Shaping a nanobody against a response regulator receiver protein

The surface that this nanobody covers is formed by a helix and a neighbouring loop on its target, a response regulator receiver protein from Pseudomonadota. The helix presents a phenylalanine among several aliphatic side chains, the loop adds a proline and a second phenylalanine, and charged residues lie around the edges.

Target sequence: MLHCFIVDDSDIIRKFTRLIFENLGFRVSEADGPVAAFERLRTESPDYILVDWRLPDTNSIEFIAKLRTLPLDQRPYIIYLVTENEPHEIKRALAAGADSFLLKPFNREIIEMKLAEIRVTA

Starting binder sequence: QLQLVESGGGLVQAGGSMRLSCAASGSIANYIMGWHRQAPGKQRELVAAIYDRYTIYDDSVKGRFTISRDNTKNTVYLQMNSLKVEDTAVYYCARPKHGSSDDPDYWGQGTQVTVSS

Predicted structure:
């Protein structure tokens, strides 16, 4: 069972994103900010990490860079979540260690297409 | 400018049922639509939300309340069953400006629901 870890400060967005990924057969864990996220990653090594562009008390791009320094058992696929297609911000997130990005809002079909892209290019 | 208009509130006895409606002046199909409530002296809180085929509920109403929508009528509903005095509040319909927003931007005027013992 693949593991998706959601880092987003919105309760509503996390709940809908969880429902989408669970419906696709994933195990899901969540954090509402970077402190909670780092605590969970001490004992978990997810296959996918979703990182919202806006997090409390930190820049999400800096958070992604820190994630890549963690001694995880496996290298997670990191998806940067955005509300606008802003090329400079997306390029900075990719340079910091994100593997791709995804525009919100998304549904099951959008997530399925994204996961299929990852499989083909991996 | 999107307008949201709630209706269906009123007085109901505990254990009863009530259906709220929220008519939108524009499309709701690709947005997170929500019902919130504010009881006297309390903060406004999410009751239920609907996006695409998915629904979420506050634990206090799960199993008793059902959110639904009709995209052809641009209308969101809240069916409230097994009502309790604690459900007494002003109920608000809400939509974000963007479907991806985590904060509602458009609010209805609210409809009072009063549950008597």
């Amino acid at each position: 069972m693949l593991h998706c870890f959601i880092v987003d400060d919105s309760d509503i967005i996390r709940k809908f994103t969880r429902l989408i990924f669970e419906n696709l057969g994933f195990r899901v864990s969540e954090a509402d900010g970077p402190v909670a996220a780092f605590e969970r990653l001490r004992t978990e090594s997810p296959d996918y990490i979703l990182v919202d562009w806006r997090l409390p008390d930190t820049n999400s791009i800096e958070f992604i860079a820190k994630l890549r320094t963690l001694p995880l058992d496996q290298r997670p696929y990191i998806i940067y979540l955005v509300t606008e297609n802003e090329p400079h911000e997306i390029k900075r997130a990719l340079a910091a260690g994100a593997d791709s990005f995804l525009l919100k809002p998304f549904n099951r079909e959008i997530i399925e297409m994204k996961l299929a892209e990852i499989r083909v290019t991996a | 400018q999107l307008q949201l208009v709630e209706s269906g509130g009123g007085l109901v006895q505990a254990g009863g049922s009530m259906r709220l409606s929220c008519a939108a002046s524009g499309s709701i199909a690709n947005y997170i639509m929500g019902w919130h409530r504010q009881a006297p002296g309390k903060q406004r809180e999410l009751v239920a939300a609907i996006y695409d085929r998915y629904t979420i509920y506050d634990d206090s109403v799960k199993g008793r309340f059902t959110i639904s929508r009709d995209n052809t009528k641009n209308t969101v509903y809240l069916q409230m069953n097994s009502l309790k005095v604690e459900d007494t509040a002003v109920y608000y319909c809400a939509r974000p400006k963007h479907g991806s927003s985590d904060d509602p931007d458009y609010w209805g005027q609210g409809t009072q629901v009063t549950v008597s013992s």

Residues are numbered sequentially along each chain, without an antibody numbering scheme. Every complex described here is a computed model, and every outcome is a prediction rather than a measurement.

In the starting design, the binder's Ile32, Ala49, Tyr51, Tyr54 and Ile56 gather around the target's Phe16. All but Ile32 belong to CDR2, the second of the three binding loops, while CDR3 rests Ser100 against the target's Thr83. Each trial alters the best design so far, called the parent sequence, and is compared with it.

The first trial puts methionine in place of Tyr51 in CDR2, and the change is predicted to be neutral. Tyrosine lies against the target's Phe16, Pro105 and Phe106 and forms a hydrogen bond to the backbone of Phe106. Methionine trades the loop contacts for one with the target's Ile20, while the binder's His98 gains a backbone hydrogen bond to the target's Lys104. These gains may offset the losses. Tyr51 stays.

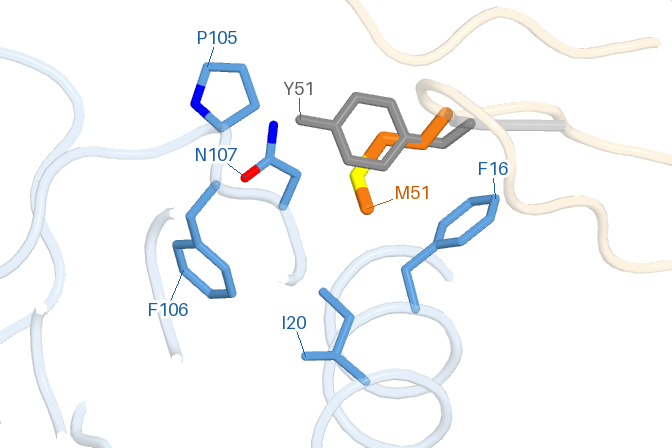
Methionine in place of Tyr51, with the old side chain in gray, the new one in orange, and target residues including Phe16, Ile20 and Phe106 in blue. These views use one predicted model apiece and draw its polar contacts as dashes; some don't hold up in repeat predictions, and the text doesn't count them.

Leucine in place of Ser100, in CDR3, ranks about level with the parent sequence. Where serine meets the target's Thr83, leucine reaches Ile13, Lys104, Pro105 and Phe106 and makes a backbone hydrogen bond to Lys104. The contacts do not explain why this brings no advantage, and serine is retained.

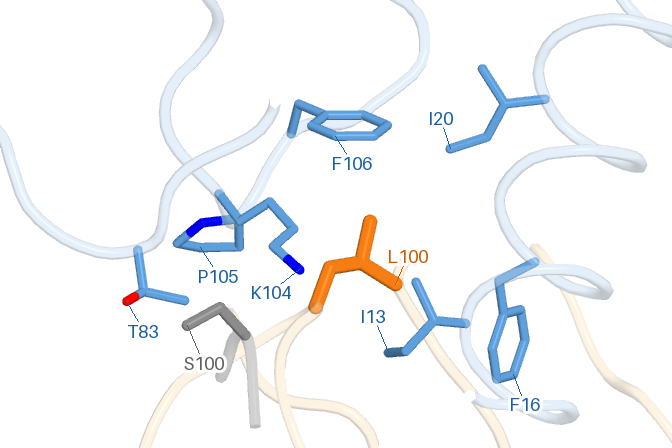
Leucine in place of Ser100, near the target's Ile13, Thr83, Lys104, Pro105 and Phe106.

Histidine in place of Tyr31 in CDR1, together with glycine in place of Asp102 in CDR3, is predicted to leave binding much as it is. Neither position holds a lasting contact with the target before or after, which probably accounts for the tolerance. Neither change is kept.

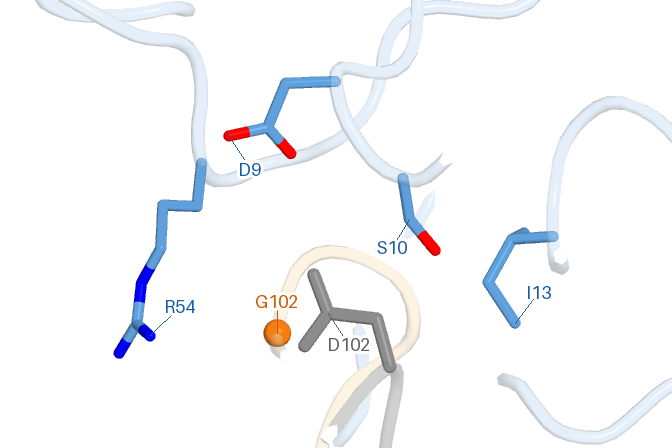
Glycine in place of Asp102, with the target's Asp9, Ser10, Ile13 and Arg54.

The next trial combines glutamine in place of Gly99 with methionine in place of Ser101, a pair predicted to be neutral. The original CDR3 residues have no consistent partners. Glutamine grazes the target's Thr83, Lys104 and Pro105, and methionine lies against its Trp53 and Arg54. Ordering such flexible side chains may cost about as much as their contacts return, and the starting design remains the parent sequence.

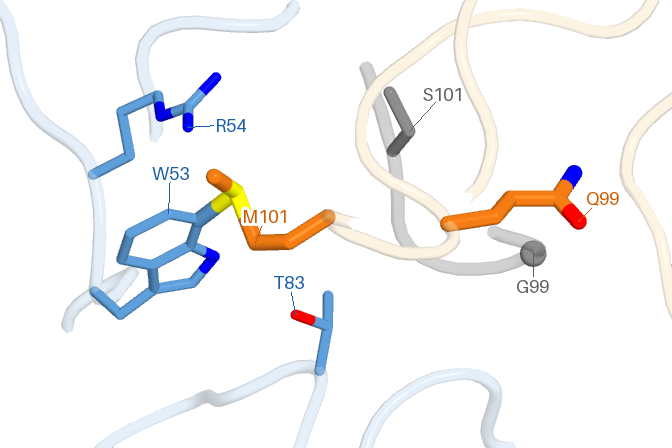
Glutamine in place of Gly99 and methionine in place of Ser101, with the old binder overlaid on the new pose beside the target's Trp53, Arg54 and Thr83.

With glycine in place of Arg53 in CDR2 and tryptophan in place of His98 in CDR3, the design ranks better. Histidine has no settled contact, whereas tryptophan spreads across the target's Ile13, Lys104, Pro105 and Phe106 and forms a backbone hydrogen bond to Lys104. Its broad indole ring suits this largely nonpolar patch.

Glycine gives up arginine's salt bridge to the target's Glu109, but also removes a positive charge from beside the target's Arg108. The binder's Asp52, meanwhile, no longer sits close to the like charge of Glu109. The trial cannot divide the credit between the two changes, and both enter the parent sequence.

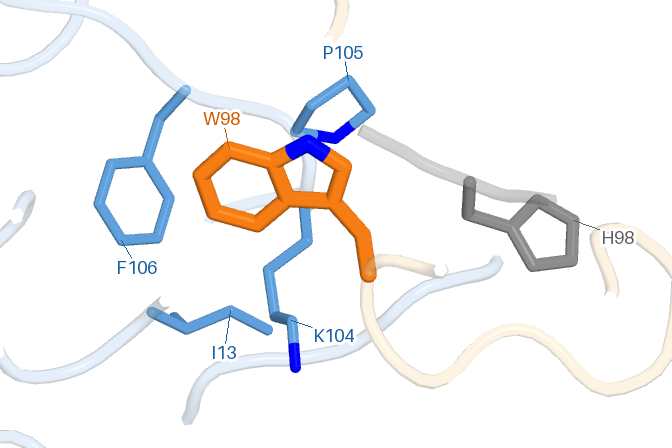
Tryptophan in place of His98, with the old binder overlaid on the new pose beside the target's Ile13, Lys104, Pro105 and Phe106.

Histidine in place of Tyr54, in CDR2, is predicted to diminish binding. Tyrosine covers the target's Phe16, Leu19, Ile20 and Asn23 and forms a hydrogen bond to its Arg108. Histidine loses both Ile20 and that bond, and its smaller, more polar ring is probably a poorer match for this hydrophobic face of the helix. The change is dropped.

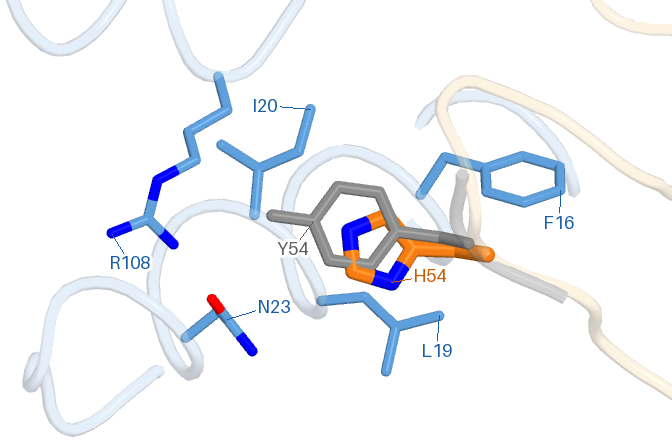
Histidine in place of Tyr54, among the target's Phe16, Leu19, Ile20, Asn23 and Arg108.

Glutamine in place of Gly53, paired with phenylalanine in place of Trp98, ranks worse. Glutamine only brushes the target's Arg108. Phenylalanine keeps the target's Ile13, Lys104 and Pro105 but loses Phe106 and the backbone hydrogen bond, and the binder's Tyr51 parts from the target's Asn107. Reduced coverage by the smaller ring is a plausible cause, although glutamine may contribute. Both changes are discarded.

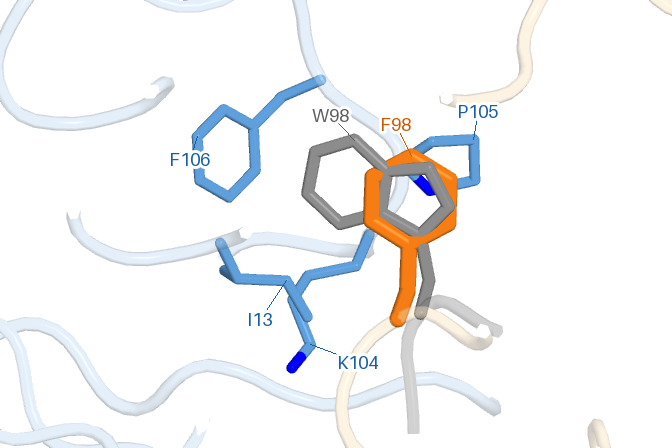
Phenylalanine in place of Trp98, with the target's Ile13, Lys104, Pro105 and Phe106.

Threonine in place of Asp52 and phenylalanine in place of Asp102 are together predicted to be deleterious. In CDR2, Asp52 rests on the target's Asn107 and forms a hydrogen bond to the backbone of Arg108, a role well suited to a carboxylate. Threonine does neither, and the binder's Tyr51 also loses Asn107. Phenylalanine replaces a like-charge approach to the target's Glu84 with a packing contact, but any benefit appears to be outweighed. Both aspartates stay.

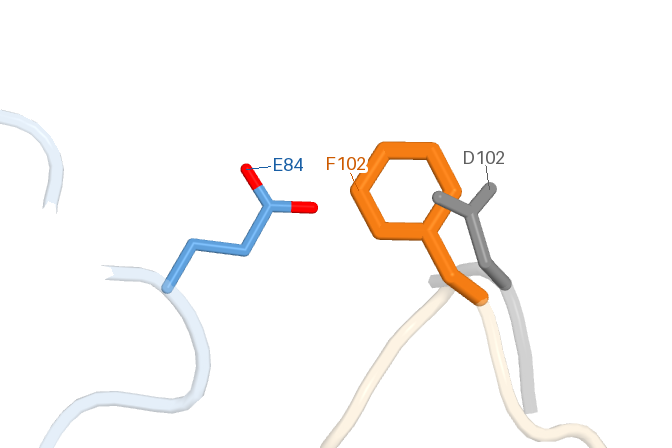
Phenylalanine in place of Asp102, beside the target's Glu84.

Proline in place of Ala49, in CDR2, ranks worse than the parent sequence. Alanine touches the target's Ile12 and Phe16, while proline keeps only Phe16. In CDR3, Trp98 loses the target's Phe106, although Ser100 and Asp102 gain hydrogen bonds to the target's Arg54 and Ser10, respectively. Proline adds bulk and constrains the backbone, either of which could disturb the fit. Alanine is kept.

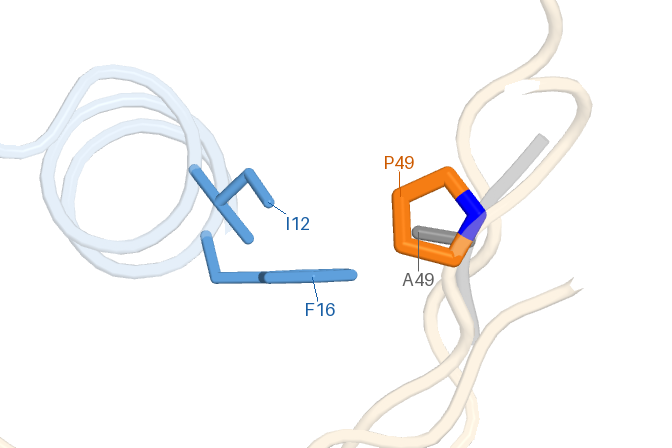
Proline in place of Ala49, next to the target's Ile12 and Phe16.

Asparagine in place of Ser100, with glycine in place of Asp102, leaves the ranking about the same. Position 100 moves from the target's Thr83 to its Trp53 and Arg54, and glycine removes the negative charge near the target's Glu84. This stretch of CDR3 seems able to exchange partners with little consequence, and the parent sequence stands.

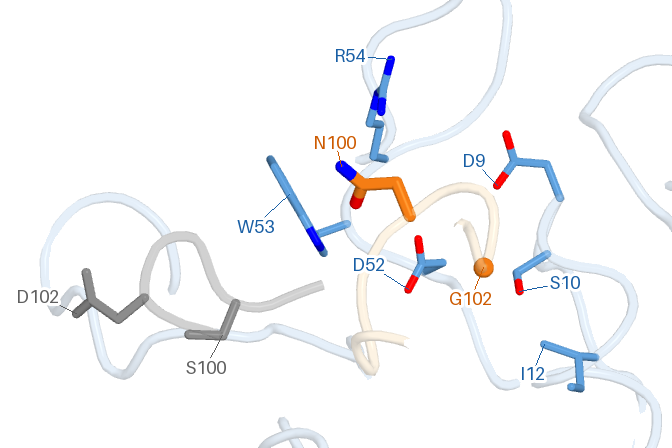
Asparagine in place of Ser100 and glycine in place of Asp102, with the old binder overlaid on the new pose near the target's Asp9, Ser10, Trp53 and Arg54.

Phenylalanine in place of Tyr54 is predicted to boost binding. The ring keeps its contacts with the target's Phe16, Leu19, Ile20 and Asn23, while the hydrogen bond to Arg108 disappears with the hydroxyl group. A hydroxyl must shed water to enter an interface, and here its bond may not repay that cost. Taken with the histidine result, this suggests that the site prefers a nonpolar ring. Phe54 joins Gly53 and Trp98 in the parent sequence.

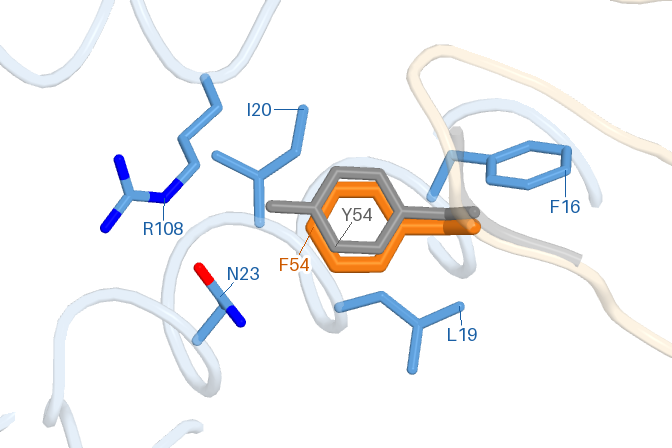
Phenylalanine in place of Tyr54, among the target's Phe16, Leu19, Ile20, Asn23 and Arg108.

Asparagine in place of Tyr51, combined with alanine in place of Asp52, is predicted to be strongly deleterious. In the parent sequence, Tyr51 contacts the target's Phe16, Phe106 and Asn107, and the two binder residues form hydrogen bonds to the target backbone at Phe106 and Arg108. The variant cannot be placed reliably on the target, so its contacts are unknown. Since methionine at position 51 is tolerated in the starting design, the harm may come from losing nonpolar bulk there, losing the aspartate, or both. Neither change is adopted.

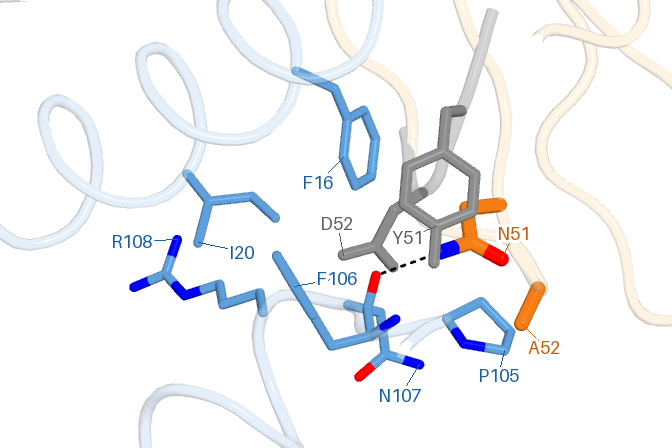
Asparagine in place of Tyr51 and alanine in place of Asp52, with the target's Phe16, Phe106, Asn107 and Arg108.

A design with methionine in place of Phe54 and aspartate in place of Trp98 ranks far worse. Methionine keeps the hydrophobic contacts on the target helix but loses Asn23. Aspartate holds none of tryptophan's contacts with the target's Ile13, Pro105 and Phe106, as might be expected of a short, charged side chain at a nonpolar patch. The binder also shifts, and its Asp52 loses the bond to the target backbone. The aspartate at 98 is the likelier cause, though it is not tested alone, and the pair is set aside.

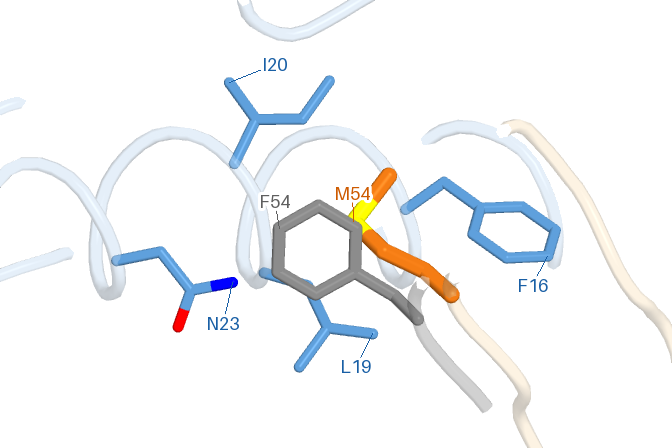
Methionine in place of Phe54, with the target's Phe16, Leu19, Ile20 and Asn23.

Threonine in place of Asp52, this time with histidine in place of Ser101, is predicted to diminish binding. Histidine finds a contact with the target's Arg54 that serine lacks. Threonine, however, only skims the target's Asn107 and makes no bond to the Arg108 backbone. Both trials containing Thr52 lose this bond and rank worse, which points to its importance without isolating it. The parent sequence is unchanged.

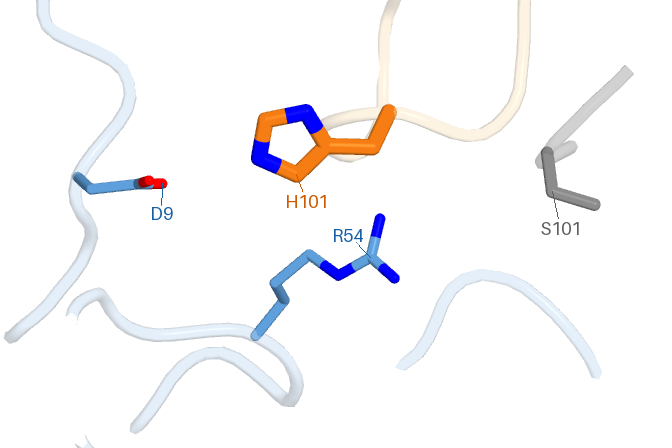
Histidine in place of Ser101, with the old binder overlaid on the new pose beside the target's Asp9 and Arg54.

Glutamate in place of Gly53 ranks worse. Glycine has no regular partner, and glutamate gains a salt bridge to the target's Arg108, so the contacts alone do not explain the result. Salt bridges exposed to water often contribute little, and glycine may allow a backbone shape that suits its neighbours, Asp52 and Phe54. Glycine remains.

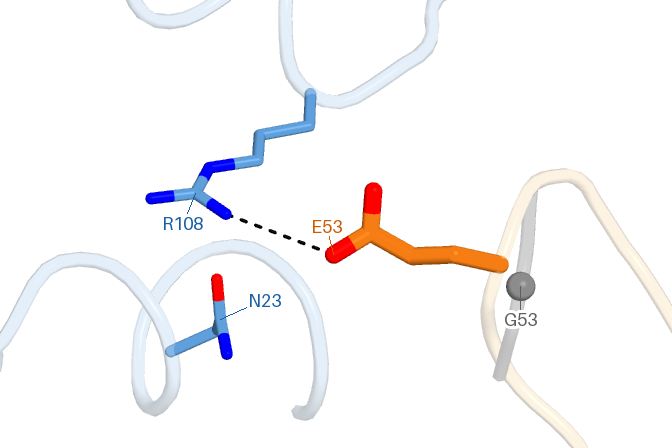
Glutamate in place of Gly53, near the target's Asn23 and Arg108.

Leucine in place of Trp98 is predicted to be deleterious. Leucine retains the target's Pro105 and makes a backbone hydrogen bond to Lys104, but no longer reaches Ile13 or Phe106. A new contact between the binder's Ser100 and the target's Trp53 does not make up the difference. This single change suggests that position 98 needs breadth as well as hydrophobic character, and tryptophan stays.

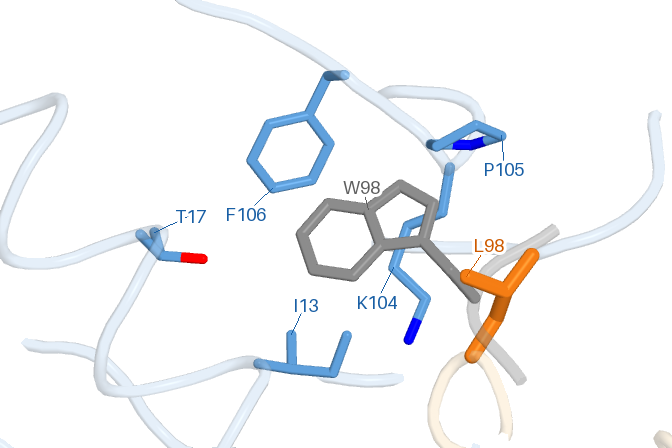
Leucine in place of Trp98, with the target's Ile13, Thr17, Lys104, Pro105 and Phe106.

When methionine in place of Phe54 accompanies leucine in place of Trp98, the design ranks worse. On the target, methionine exchanges Asn23 for Asn107, and leucine meets Thr83 and Pro105 while missing Ile13 and Phe106. The binder shifts, bringing its Ile32 and Tyr51 onto the target's Pro105 and its Asp52 into a hydrogen bond with Asn107. Tyr51 and Asp52 both lose their bonds to the target backbone, however, so the two aromatic side chains may together help to seat CDR2. The changes are not carried forward.

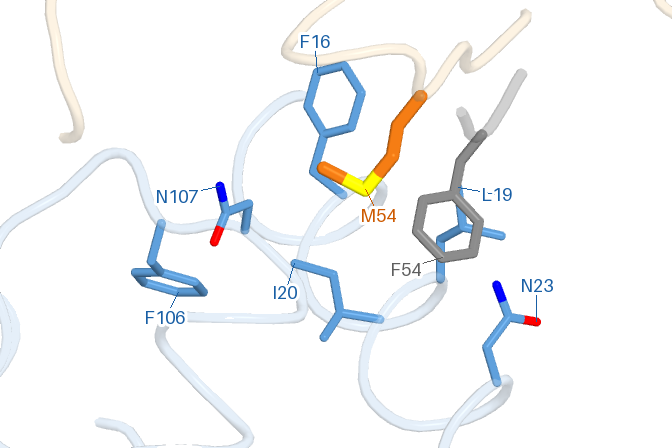
Methionine in place of Phe54, with the target's Phe16, Leu19, Ile20, Asn23, Phe106 and Asn107.

Leucine in place of Ala49, together with phenylalanine in place of Trp98, is predicted to diminish binding greatly. Leucine touches the same target residues as alanine, Ile12 and Phe16, while phenylalanine keeps the target's Ile13 and Pro105 but loses Phe106. So small a difference in contacts does not explain so large a decline. Crowding at position 49 is one possibility, consistent with the proline result. Neither change is kept.

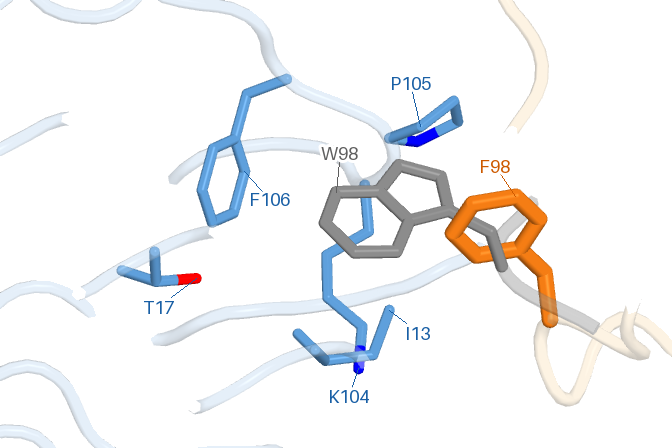
Phenylalanine in place of Trp98, with the target's Ile13, Thr17, Lys104, Pro105 and Phe106.

The best design overall carries glycine in place of Arg53, phenylalanine in place of Tyr54 and tryptophan in place of His98. It ranks far better than the starting design, and its interface is predicted with moderate confidence.

Final binder sequence: QLQLVESGGGLVQAGGSMRLSCAASGSIANYIMGWHRQAPGKQRELVAAIYDGFTIYDDSVKGRFTISRDNTKNTVYLQMNSLKVEDTAVYYCARPKWGSSDDPDYWGQGTQVTVSS

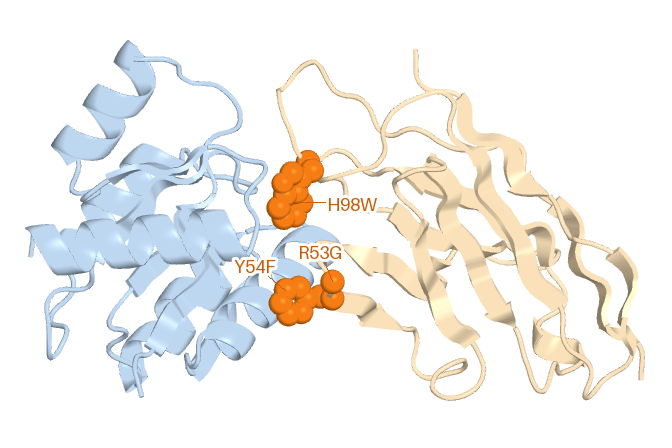
The whole final complex, with the target in pale blue, the binder in pale orange, and the side chains that differ from the start as orange spheres.

The predictions favor a binder that covers two neighbouring nonpolar patches with aromatic side chains. At binder position 54, phenylalanine suits the target's Phe16, Leu19 and Ile20 better than the more polar rings tried. At position 98, tryptophan spans the target's Ile13, Pro105 and Phe106, which the smaller replacements cover only in part or not at all. The binder's Ile32, Ala49, Tyr51 and Ile56 complete the packing around the target's Phe16, and position 51 appears to accept either tyrosine or methionine.

The predictions also favor keeping alanine at 49, glycine at 53 and, on the evidence of paired changes, aspartate at 52 with its bond to the target backbone. They argue against proline, and probably added bulk, at 49, glutamate at 53, and a smaller or charged residue at 98. Extra contacts from binder positions 99 to 102 bring no predicted gain in these trials. On this surface, well-fitted nonpolar rings appear to count for more than a hydrogen bond or salt bridge at the edge.